# Shaping an antibody against a DUF4325 domain

The target is a DUF4325 domain-containing protein from Methanosphaera sp. rholeuAM74, and the sequence used may be just one domain of it. Its site spans several helices, a strand edge and the C-terminal tail, mixing hydrophobic and charged side chains.

Target sequence: MTIELKIVNYLDEYLISDKMAIALFNQIKNISDEKIIFDFTDVKHITPDFATQYVFIRENMAKNIEEINLTEEQKAIFMIAKIEL

Starting antibody Fv: VH: QVQLVQSGAEVKKPGASVKVSCKASGYIYGGPRFNWVRQAPGQGLEWMGWINPYYGITNYAQKVQGRVTMTADTSTSTAYMDLRSLRSDDTAVYYCARKVFYTIGSGVYFRIVWGQGTTVTVSS VL: DIVMTQTPLSLSVTPGQPASISCKSSQSLVDSRGDTPLYWYLQKPGQPPQLLIYEASLRLSGVPDRFSGSGSGTDFTLKISRVEAEDVGIYYCMQSVQDPRTFGQGTKVEIK

Folding the sequences together gives this model.
């Protein structure tokens, strides 16, 4: 089963801290769906601290997490956040 | 500008231990893992493992599993690699490395920052 | 472990001429999200490695456009369109699809 969740409904238009990434995943940890799609519509800014923590949590979860409606800048920051070494 | 500054060269006998330090100067943004890579004389690069200093989680290459301990002190921004039961084939330059974000205007970019290297010589 | 095989192991190039380095992996480098974490490093004499290319084909900021990466799956290529004196060193491909992260053996590029 798949659920789509709009990020700004759970957080804010400005995703600035590692704590915000932790709060996002805490809010969704009890969702029974195996696939979660995060919709980044109306997100205006993502910082490296948020992106790094987000990717760390996502990679350590059993659930399938996908992102949609990222800007090209936002795609780039998440790509860079995955890079280790 | 972030720099990784490593401890000085070491000469050890087989069976001894060595502890190499890697201190980050400047603010480190993103890439929480410190990686350790070594290079034997005239040889290629060999990944040894990483530590996530935030959670204390480590992952070691199987070749050094059981002989290596990687630690970090977040209060001093310093990572450590402790290699025990040294053998002559542990002779190498040991590097630490990590990702660092930076910005130019509205663009977000990164570098992989490497320490200067620490030469460890193991000889009888 | 993913074995990374580079060819050739050594290149001697006339300045201004092209160079091409092959990197082949023992298994696909496409990760679970569809990305290809394949990297090209240059290690100049007496220096730590420096990153040139990430995600198989993306140039790191500040890397000259004479460097290009290509390939997919298991077969990858680094090209230098016109070799300059400052390009001398050992080139390594590296994968981070899975741990242990592994490097190719290196390709030494020198000027003749």
């Amino acid at each position: 089963m798949t659920i789509e969740l709009k990020i700004v409904n759970y957080l804010d238009e400005y995703l600035i801290s590692d704590k915000m990434a932790i709060a996002l995943f805490n809010q969704i940890k009890n969702i029974s769906d195996e696939k979660i799609i995060f919709d980044f519509t109306d997100v205006k800014h993502i910082t490296p601290d948020f992106a790094t923590q987000y990717v760390f949590i996502r990679e350590n979860m059993a659930k399938n997490i996908e992102e949609i409606n990222l800007t090209e800048e936002q795609k780039a920051i998440f790509m860079i956040a995955k890079i280790e070494l | 500008q972030v720099q990784l500054v490593q401890s000085g060269a070491e000469v050890k006998k087989p069976g001894a231990s060595v502890k190499v330090s890697c201190k980050a100067s400047g603010y480190i943004y993103g890439g929480p893992r410190f990686n350790w890579v070594r290079q034997a004389p005239g040889q290629g690069l060999e990944w040894m493992g990483w530590i996530n200093p935030y959670y204390g989680i480590t992952n070691y290459a199987q070749k050094v599993q059981g002989r290596v301990t990687m630690t970090a002190d977040t209060s001093t921004s310093t990572a450590y690699m402790d290699l025990r039961s040294l053998r002559s084939d542990d002779t190498a330059v040991y590097y630490c490395a990590r990702k660092v974000f930076y910005t130019i205007g509205s663009g977000v970019y990164f570098r992989i920052v490497w320490g200067q290297g620490t030469t460890v010589t193991v000889s009888s | 472990d993913i074995v990374m095989t580079q060819t050739p192991l050594s290149l001697s190039v006339t300045p201004g001429q092209p160079a091409s380095i092959s990197c082949k992996s023992s298994q696909s480098l496409v990760d679970s999200r569809g990305d290809t974490p394949l990297y090209w490093y240059l290690q100049k004499p007496g220096q730590p490695p420096q990153l040139l290319i990430y995600e198989a084909s993306l140039r790191l900021s500040g890397v000259p456009d004479r460097f290009s990466g290509s390939g997919s799956g298991t077969d990858f290529t680094l090209k230098i369109s016109r070799v300059e004196a400052e390009d001398v060193g050992i080139y390594y491909c590296m994968q981070s699809v899975q741990d242990p992260r592994t490097f190719g053996q290196g390709t030494k590029v020198e000027i003749k």

All structures and outcomes here are computed, not measured, so they may be mistaken. Antibody residues carry HC (heavy chain) or LC (light chain), and residues without a prefix belong to the target. Numbering runs sequentially along each chain. Each variant is compared with the parent, the best design up to that point.

## The heavy-chain loops

HC P32 in CDR-H1 rests on T52, and HC V108 in CDR-H3 on I77. What does HC P32→R/V108→W do?

Result: The pair is predicted to be beneficial and becomes the parent. The arginine keeps T52 and hydrogen-bonds to Q53, while the tryptophan covers both P48 and I77. Longer reach probably helps, though either mutation could be responsible.

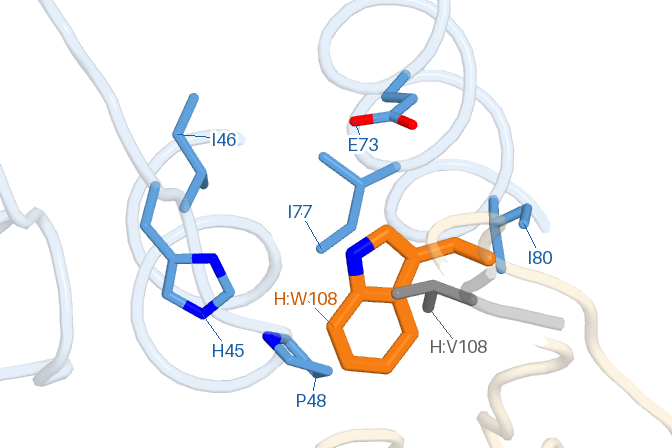
HC V108→W near P48 and I77, with the old side chain gray, the new one orange and target residues blue. The close-ups each come from a single predicted structure, whose polar contacts are dashed; the description keeps to bonds found in a majority of the models.

In CDR-H3, HC Y109 only grazes I80, while HC F110 packs against I80 and I83. How does HC Y109→M/F110→S fare?

Result: Predicted binding is greatly reduced. Methionine still only grazes I80, serine loses I83, and HC R32 lets go of T52 and Q53. Removing a ring from two greasy isoleucines is the likely cost.

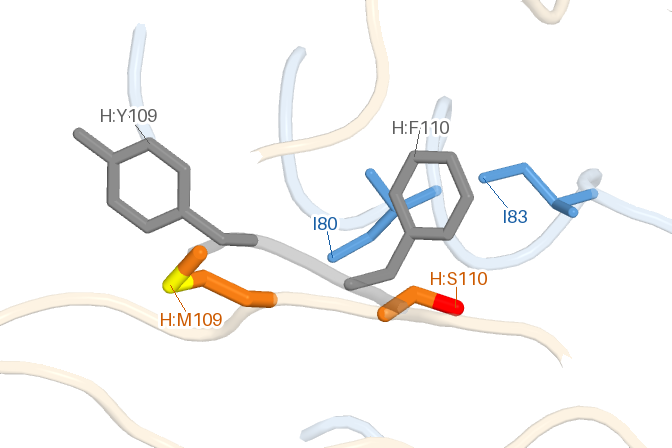
HC Y109→M/F110→S beside I80 and I83.

HC R33 in CDR-H1 lies against E84, and HC Y54 in CDR-H2 packs on and hydrogen-bonds to D18. What follows from HC R33→Y/Y54→K?

Result: The change is predicted to be neutral, so the parent stays. The new tyrosine touches F56 and E84, and the lysine forms a salt bridge with D18. Losing the backbone hydrogen bond from HC G30 to D49 may offset these gains.

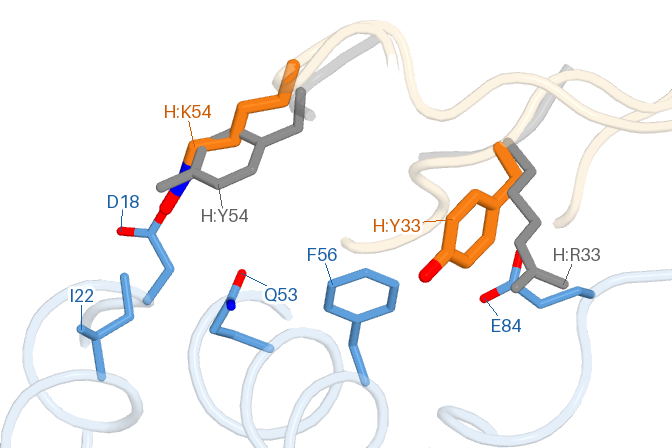
HC R33→Y/Y54→K among D18, Q53, F56 and E84.

HC N35 touches L85, HC Y55 bonds to Q53 and lies on F56, and HC F110 covers I80 and I83. Where does HC N35→T/Y55→F/F110→K lead?

Result: It scores far below the parent and yields no reliable binding arrangement, so its contacts cannot be read. A deleted hydroxyl and a charge introduced beside isoleucines are both plausible causes.

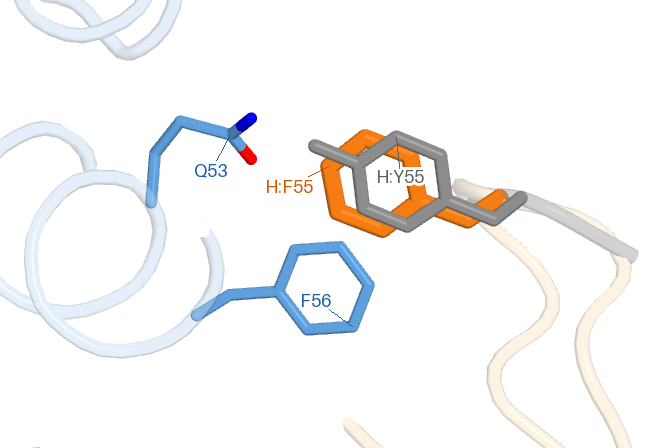
HC Y55→F near Q53 and F56, with the variant laid onto the earlier design's pose.

In CDR-H1, HC Y29 sits on P48, and the backbone of HC G30 bonds to D49. What happens when HC Y29→I/G30→Y moves the ring along by one position?

Result: The move is predicted to be deleterious. The new tyrosine reaches P48 and D49, but the isoleucine hardly engages, and the hydrogen bonds from HC G30 to D49 and HC R32 to Q53 disappear. The shifted ring may disturb the loop.

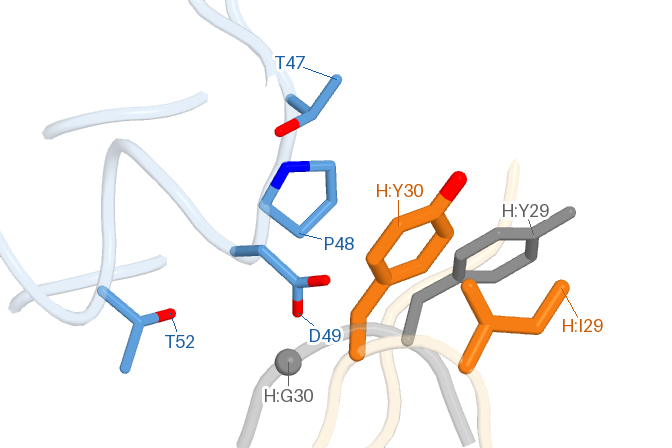
HC Y29→I/G30→Y beside P48, D49 and T52.

## CDR-L1, CDR-H2 and their neighbours

LC R33 in CDR-L1 pairs with E67, bonds to the I65 backbone and leans on R58, although R58 and K82 share its positive charge. HC Y29 contacts P48, and HC Y54 contacts D18. What comes of HC Y29→N/Y54→S with LC R33→E?

Result: Predicted binding is reduced. The glutamate forms salt bridges with R58 and K82 but gives up I65 and E67. Asparagine keeps P48, while serine loses D18. The better charge match apparently cannot cover the combined losses.

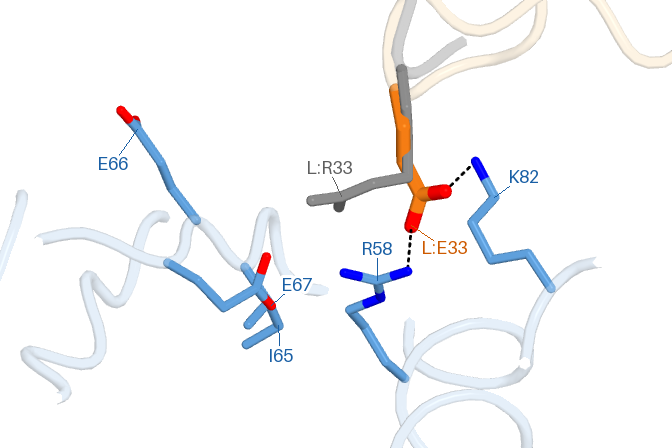
LC R33→E among R58, I65, E67 and K82.

HC Y55 in CDR-H2 hydrogen-bonds to Q53 and packs against F56. How does the larger ring of HC Y55→W do?

Result: It scores below the parent. Tryptophan keeps both partners and adds I22, but HC R32 loses its packing on T52. The extra bulk may unsettle the neighbouring loop.

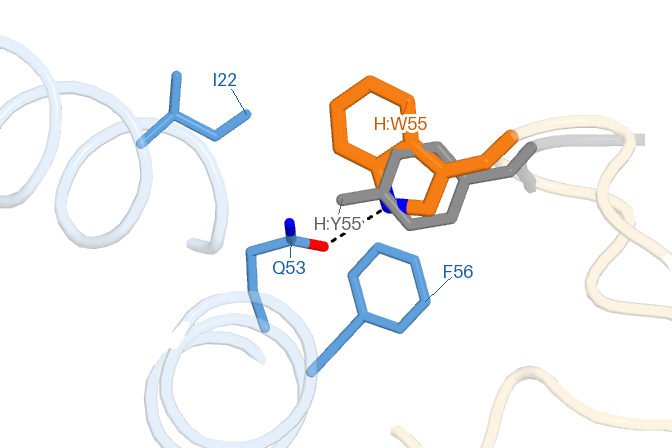
HC Y55→W with I22, Q53 and F56.

LC D31 and LC D35 both form salt bridges with K82, while LC R33 reaches R58, I65 and E67. What is the effect of LC D31→G/R33→V/D35→R?

Result: The set is predicted to be damaging. Glycine and valine make no lasting contact, and the new arginine merely lies against K82. Replacing that lysine's acidic partners, one with a like charge, probably contributes.

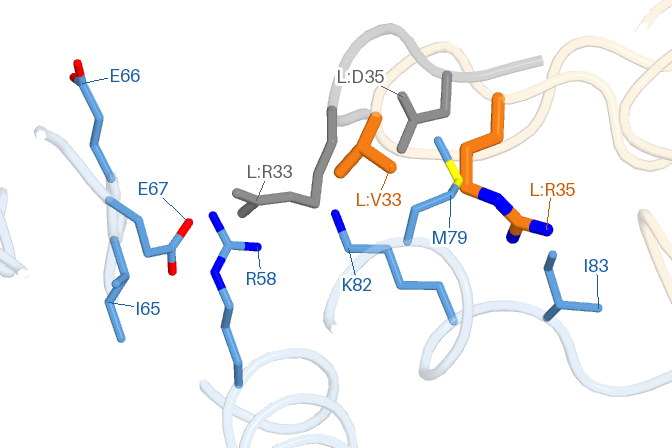
LC R33→V/D35→R near R58, E67 and K82.

HC R33 touches E84, HC Y54 binds D18, and HC Y109 brushes I80. What does HC R33→Y/Y54→K/Y109→S bring?

Result: Predicted binding is improved, and all three mutations are carried forward. The backbone of HC Y33 bonds to E84, HC K54 engages D18 and Q53, and HC R32 trades its Q53 bond for F56 packing and a salt bridge with E59. The first two mutations were neutral as a pair, so the serine appears to tip the balance. It scarcely touches I80, which suggests an indirect effect.

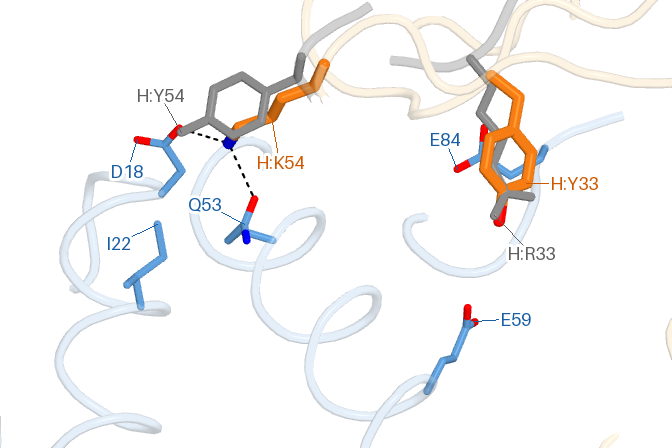
HC R33→Y/Y54→K near D18, Q53, E59 and E84.

## Around the target's C-terminal end

HC K99 in CDR-H3 bonds to the backbone of I80 and I83 and pairs with E84. HC F110 covers both isoleucines, and HC Y27 skims D49. How does HC Y27→R/K99→W/F110→I compare?

Result: It is predicted to be strongly deleterious. Tryptophan packs on I83 and E84 without the lysine's polar bonds, isoleucine keeps only I80, and arginine finds no stable partner. Lysine's amine probably suits the backbone carbonyls at this helix end better than a ring does.

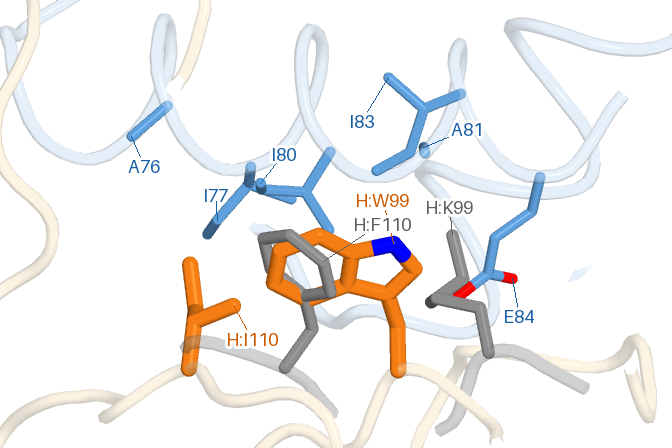
HC K99→W/F110→I around I80, I83 and E84.

LC L38 in CDR-L1 has no persistent contact with the target. Does LC L38→F make a difference?

Result: Predicted binding is essentially unchanged, and the parent is retained. Phenylalanine makes no steady contact either, which likely explains why it is tolerated.

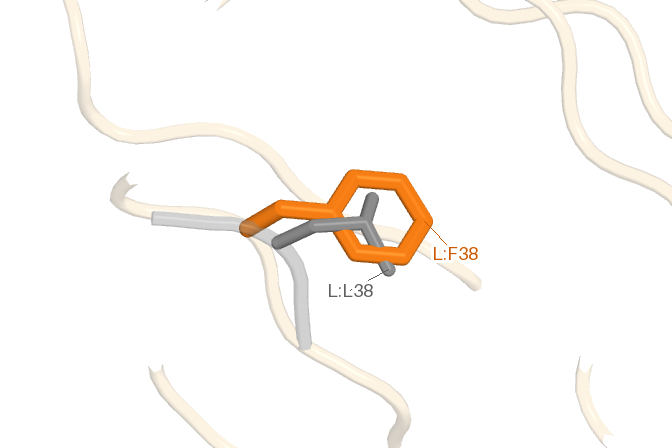
LC L38→F, with no target residue close enough to be drawn.

HC Y33 engages E84, HC F101 in CDR-H3 nestles among P48, I77, I80 and A81, and the framework residue LC Y54 touches I83. What about HC Y33→M/F101→Y with LC Y54→F?

Result: The variant scores below the parent. HC Y101 gains hydrogen bonds to T52 and the A81 backbone, and LC F54 keeps I83, but HC M33 lacks the backbone bond to E84. That loss, or the cost of burying a hydroxyl, may outweigh the new bonds.

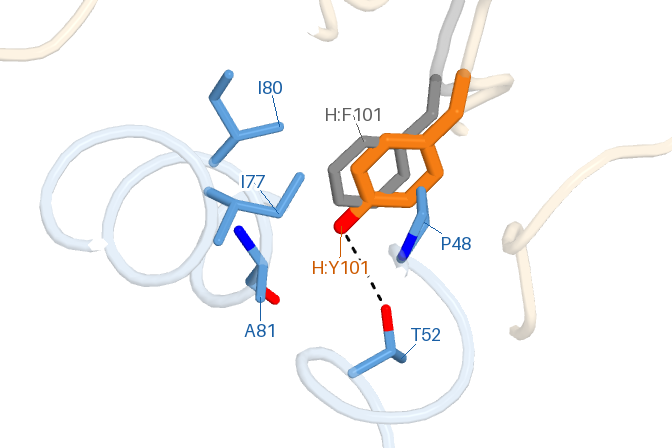
HC F101→Y among P48, T52, I77, I80 and A81.

HC I112 touches L85, LC E55 touches M79, and LC R33 holds R58, I65 and E67. How does HC I112→L with LC R33→P/E55→K turn out?

Result: Predicted binding is sharply reduced. Leucine and lysine keep L85 and M79, but proline loses all of the arginine's contacts, and CDR-H1 loses backbone bonds to E84. Proline may also distort CDR-L1.

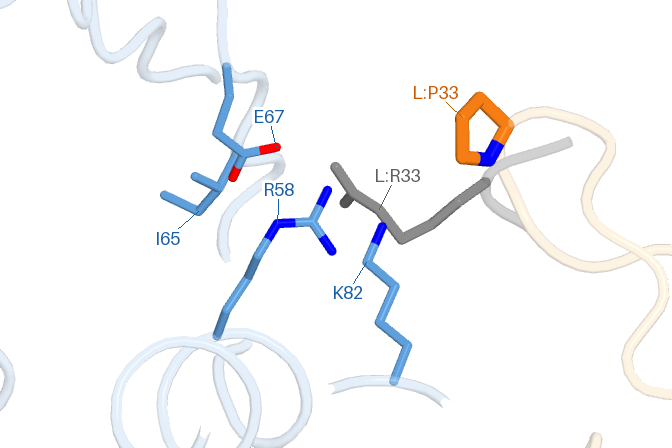
LC R33→P near R58, I65, E67 and K82.

HC Y29 packs on P48 and D49, while HC K99 and HC F110 grip the stretch from I80 to E84. What does HC Y29→R/K99→L/F110→M do?

Result: These mutations are predicted to be damaging. Arginine retains only P48, leucine only I83, and methionine only I80. Hydrophobic chains seem poor substitutes for the lysine's bonds and the ring's breadth.

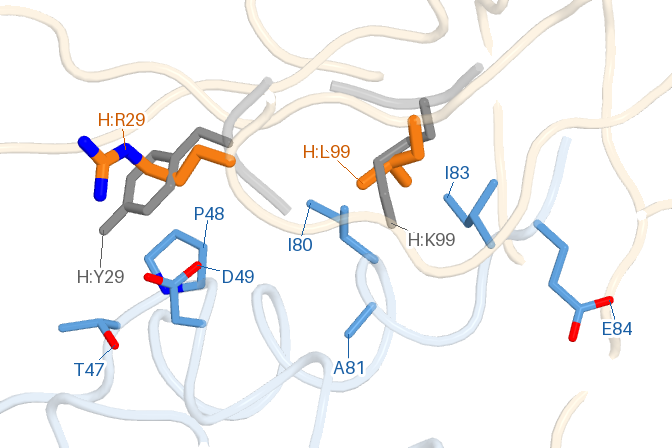
HC Y29→R/K99→L near P48, D49, I80, I83 and E84.

HC K99 offers its positive charge to E84 and nearby backbone, and HC W108 spans P48 and I77. What happens with HC K99→E/W108→F?

Result: The pair scores far below the parent. Phenylalanine keeps both contacts and adds H45, whereas glutamate only packs on I83. The charge reversal is the likelier culprit, since an acid would repel E84 and cannot donate bonds to carbonyls.

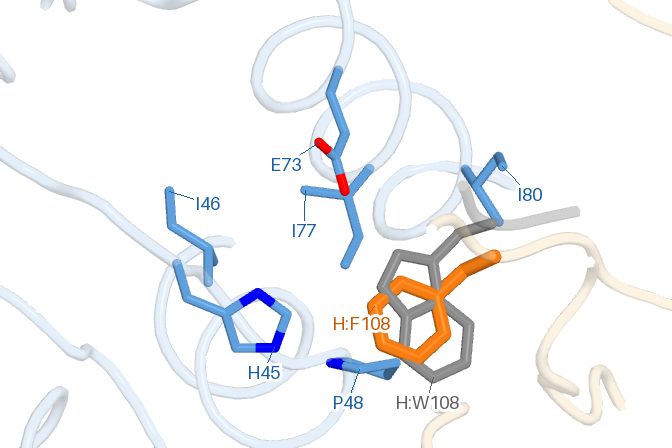
HC W108→F beside H45, P48 and I77.

LC Y54 lays its ring against I83. What is the outcome of LC Y54→T?

Result: Predicted binding is reduced. Threonine still touches I83, but neighbouring LC E55 loses M79. The broad ring may support packing across this edge.

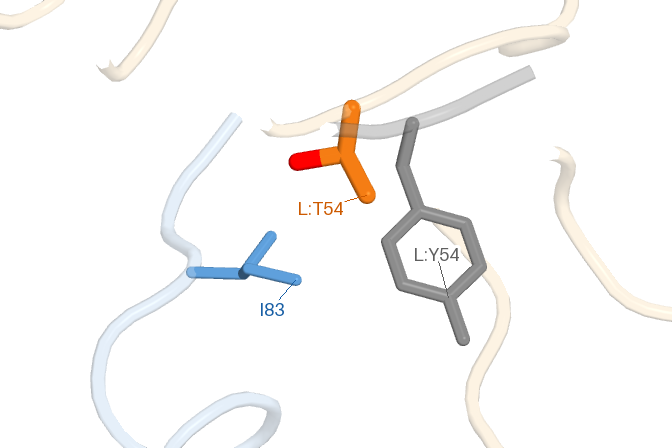
LC Y54→T next to I83.

## The patch around P48 and T52

HC G30 makes only glancing contact with D49 and T52. What does HC G30→S change?

Result: It is predicted to be advantageous and joins the parent. Serine only skims T52, and some CDR-H3 packing is lost, so the contacts do not explain the gain. A less flexible loop is one possibility.

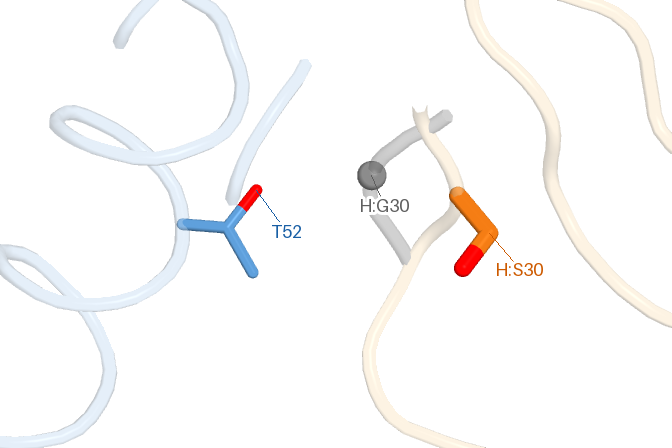
HC G30→S beside T52.

HC Y29 covers P48 and D49, HC K54 binds D18 and Q53, and HC W108 covers P48 and I77. How does HC Y29→S/K54→Y/W108→V fare?

Result: It scores below the parent. Serine hydrogen-bonds to D49, but tyrosine holds no steady contact and valine hardly reaches the target. One new bond probably cannot replace two packed rings and a salt bridge.

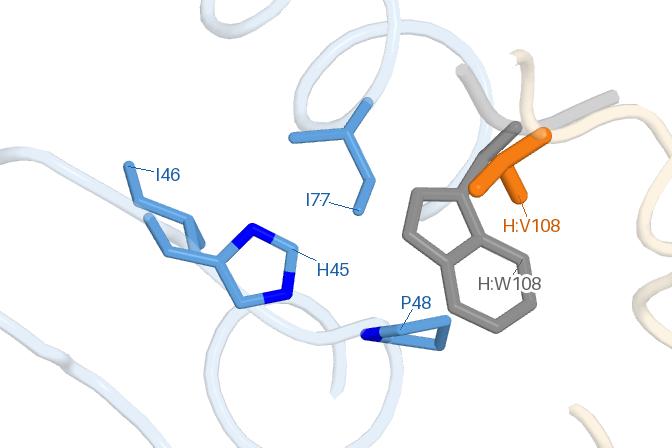
HC W108→V near H45, P48 and I77.

## The resulting design

The best design carries HC G30→S/P32→R/R33→Y/Y54→K/V108→W/Y109→S and the original light chain. It scores far above the start, and its interface is predicted with confidence.

Final sequence: VH: QVQLVQSGAEVKKPGASVKVSCKASGYIYSGRYFNWVRQAPGQGLEWMGWINPKYGITNYAQKVQGRVTMTADTSTSTAYMDLRSLRSDDTAVYYCARKVFYTIGSGWSFRIVWGQGTTVTVSS VL: DIVMTQTPLSLSVTPGQPASISCKSSQSLVDSRGDTPLYWYLQKPGQPPQLLIYEASLRLSGVPDRFSGSGSGTDFTLKISRVEAEDVGIYYCMQSVQDPRTFGQGTKVEIK

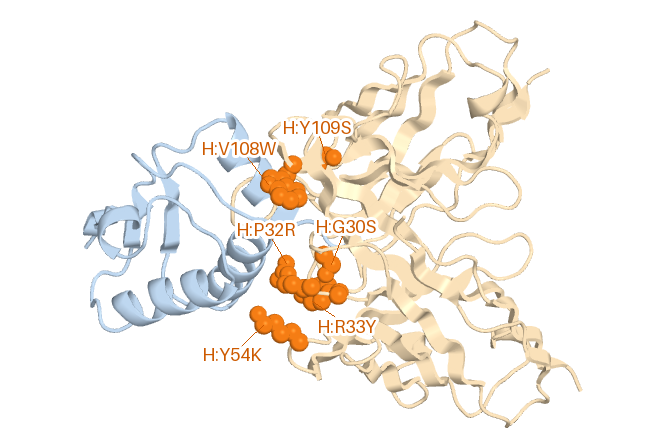
The whole final complex, with the target pale blue, the binder pale orange and side chains that differ from the start as orange spheres.

## What this target wants

The predictions favor aromatic cover for the hydrophobic patch of P48, I77, I80 and I83, supplied by HC Y29, HC F101, HC W108, HC F110 and LC Y54. Beside it, HC K99 donates hydrogen bonds to the backbone of I80, A81 and I83, while HC I112, HC W114 and LC M94 surround L85.

Around this core they favor matched polar partners: HC R32 for E59 and E84, HC K54 for D18, HC Y55 for Q53, LC R33 for E67, and LC D31 and LC D35 for K82. Serine is preferred at HC positions 30 and 109, despite little direct contact.

They argue against enlarging HC Y55, swapping LC Y54 for threonine, or stripping the acids from CDR-L1. Every variant replacing HC Y29, HC K99, HC F110 or LC R33 also scores lower, although those mutations always come with others. Added contacts alone do not reliably improve predicted binding, so check what neighbouring residues lose.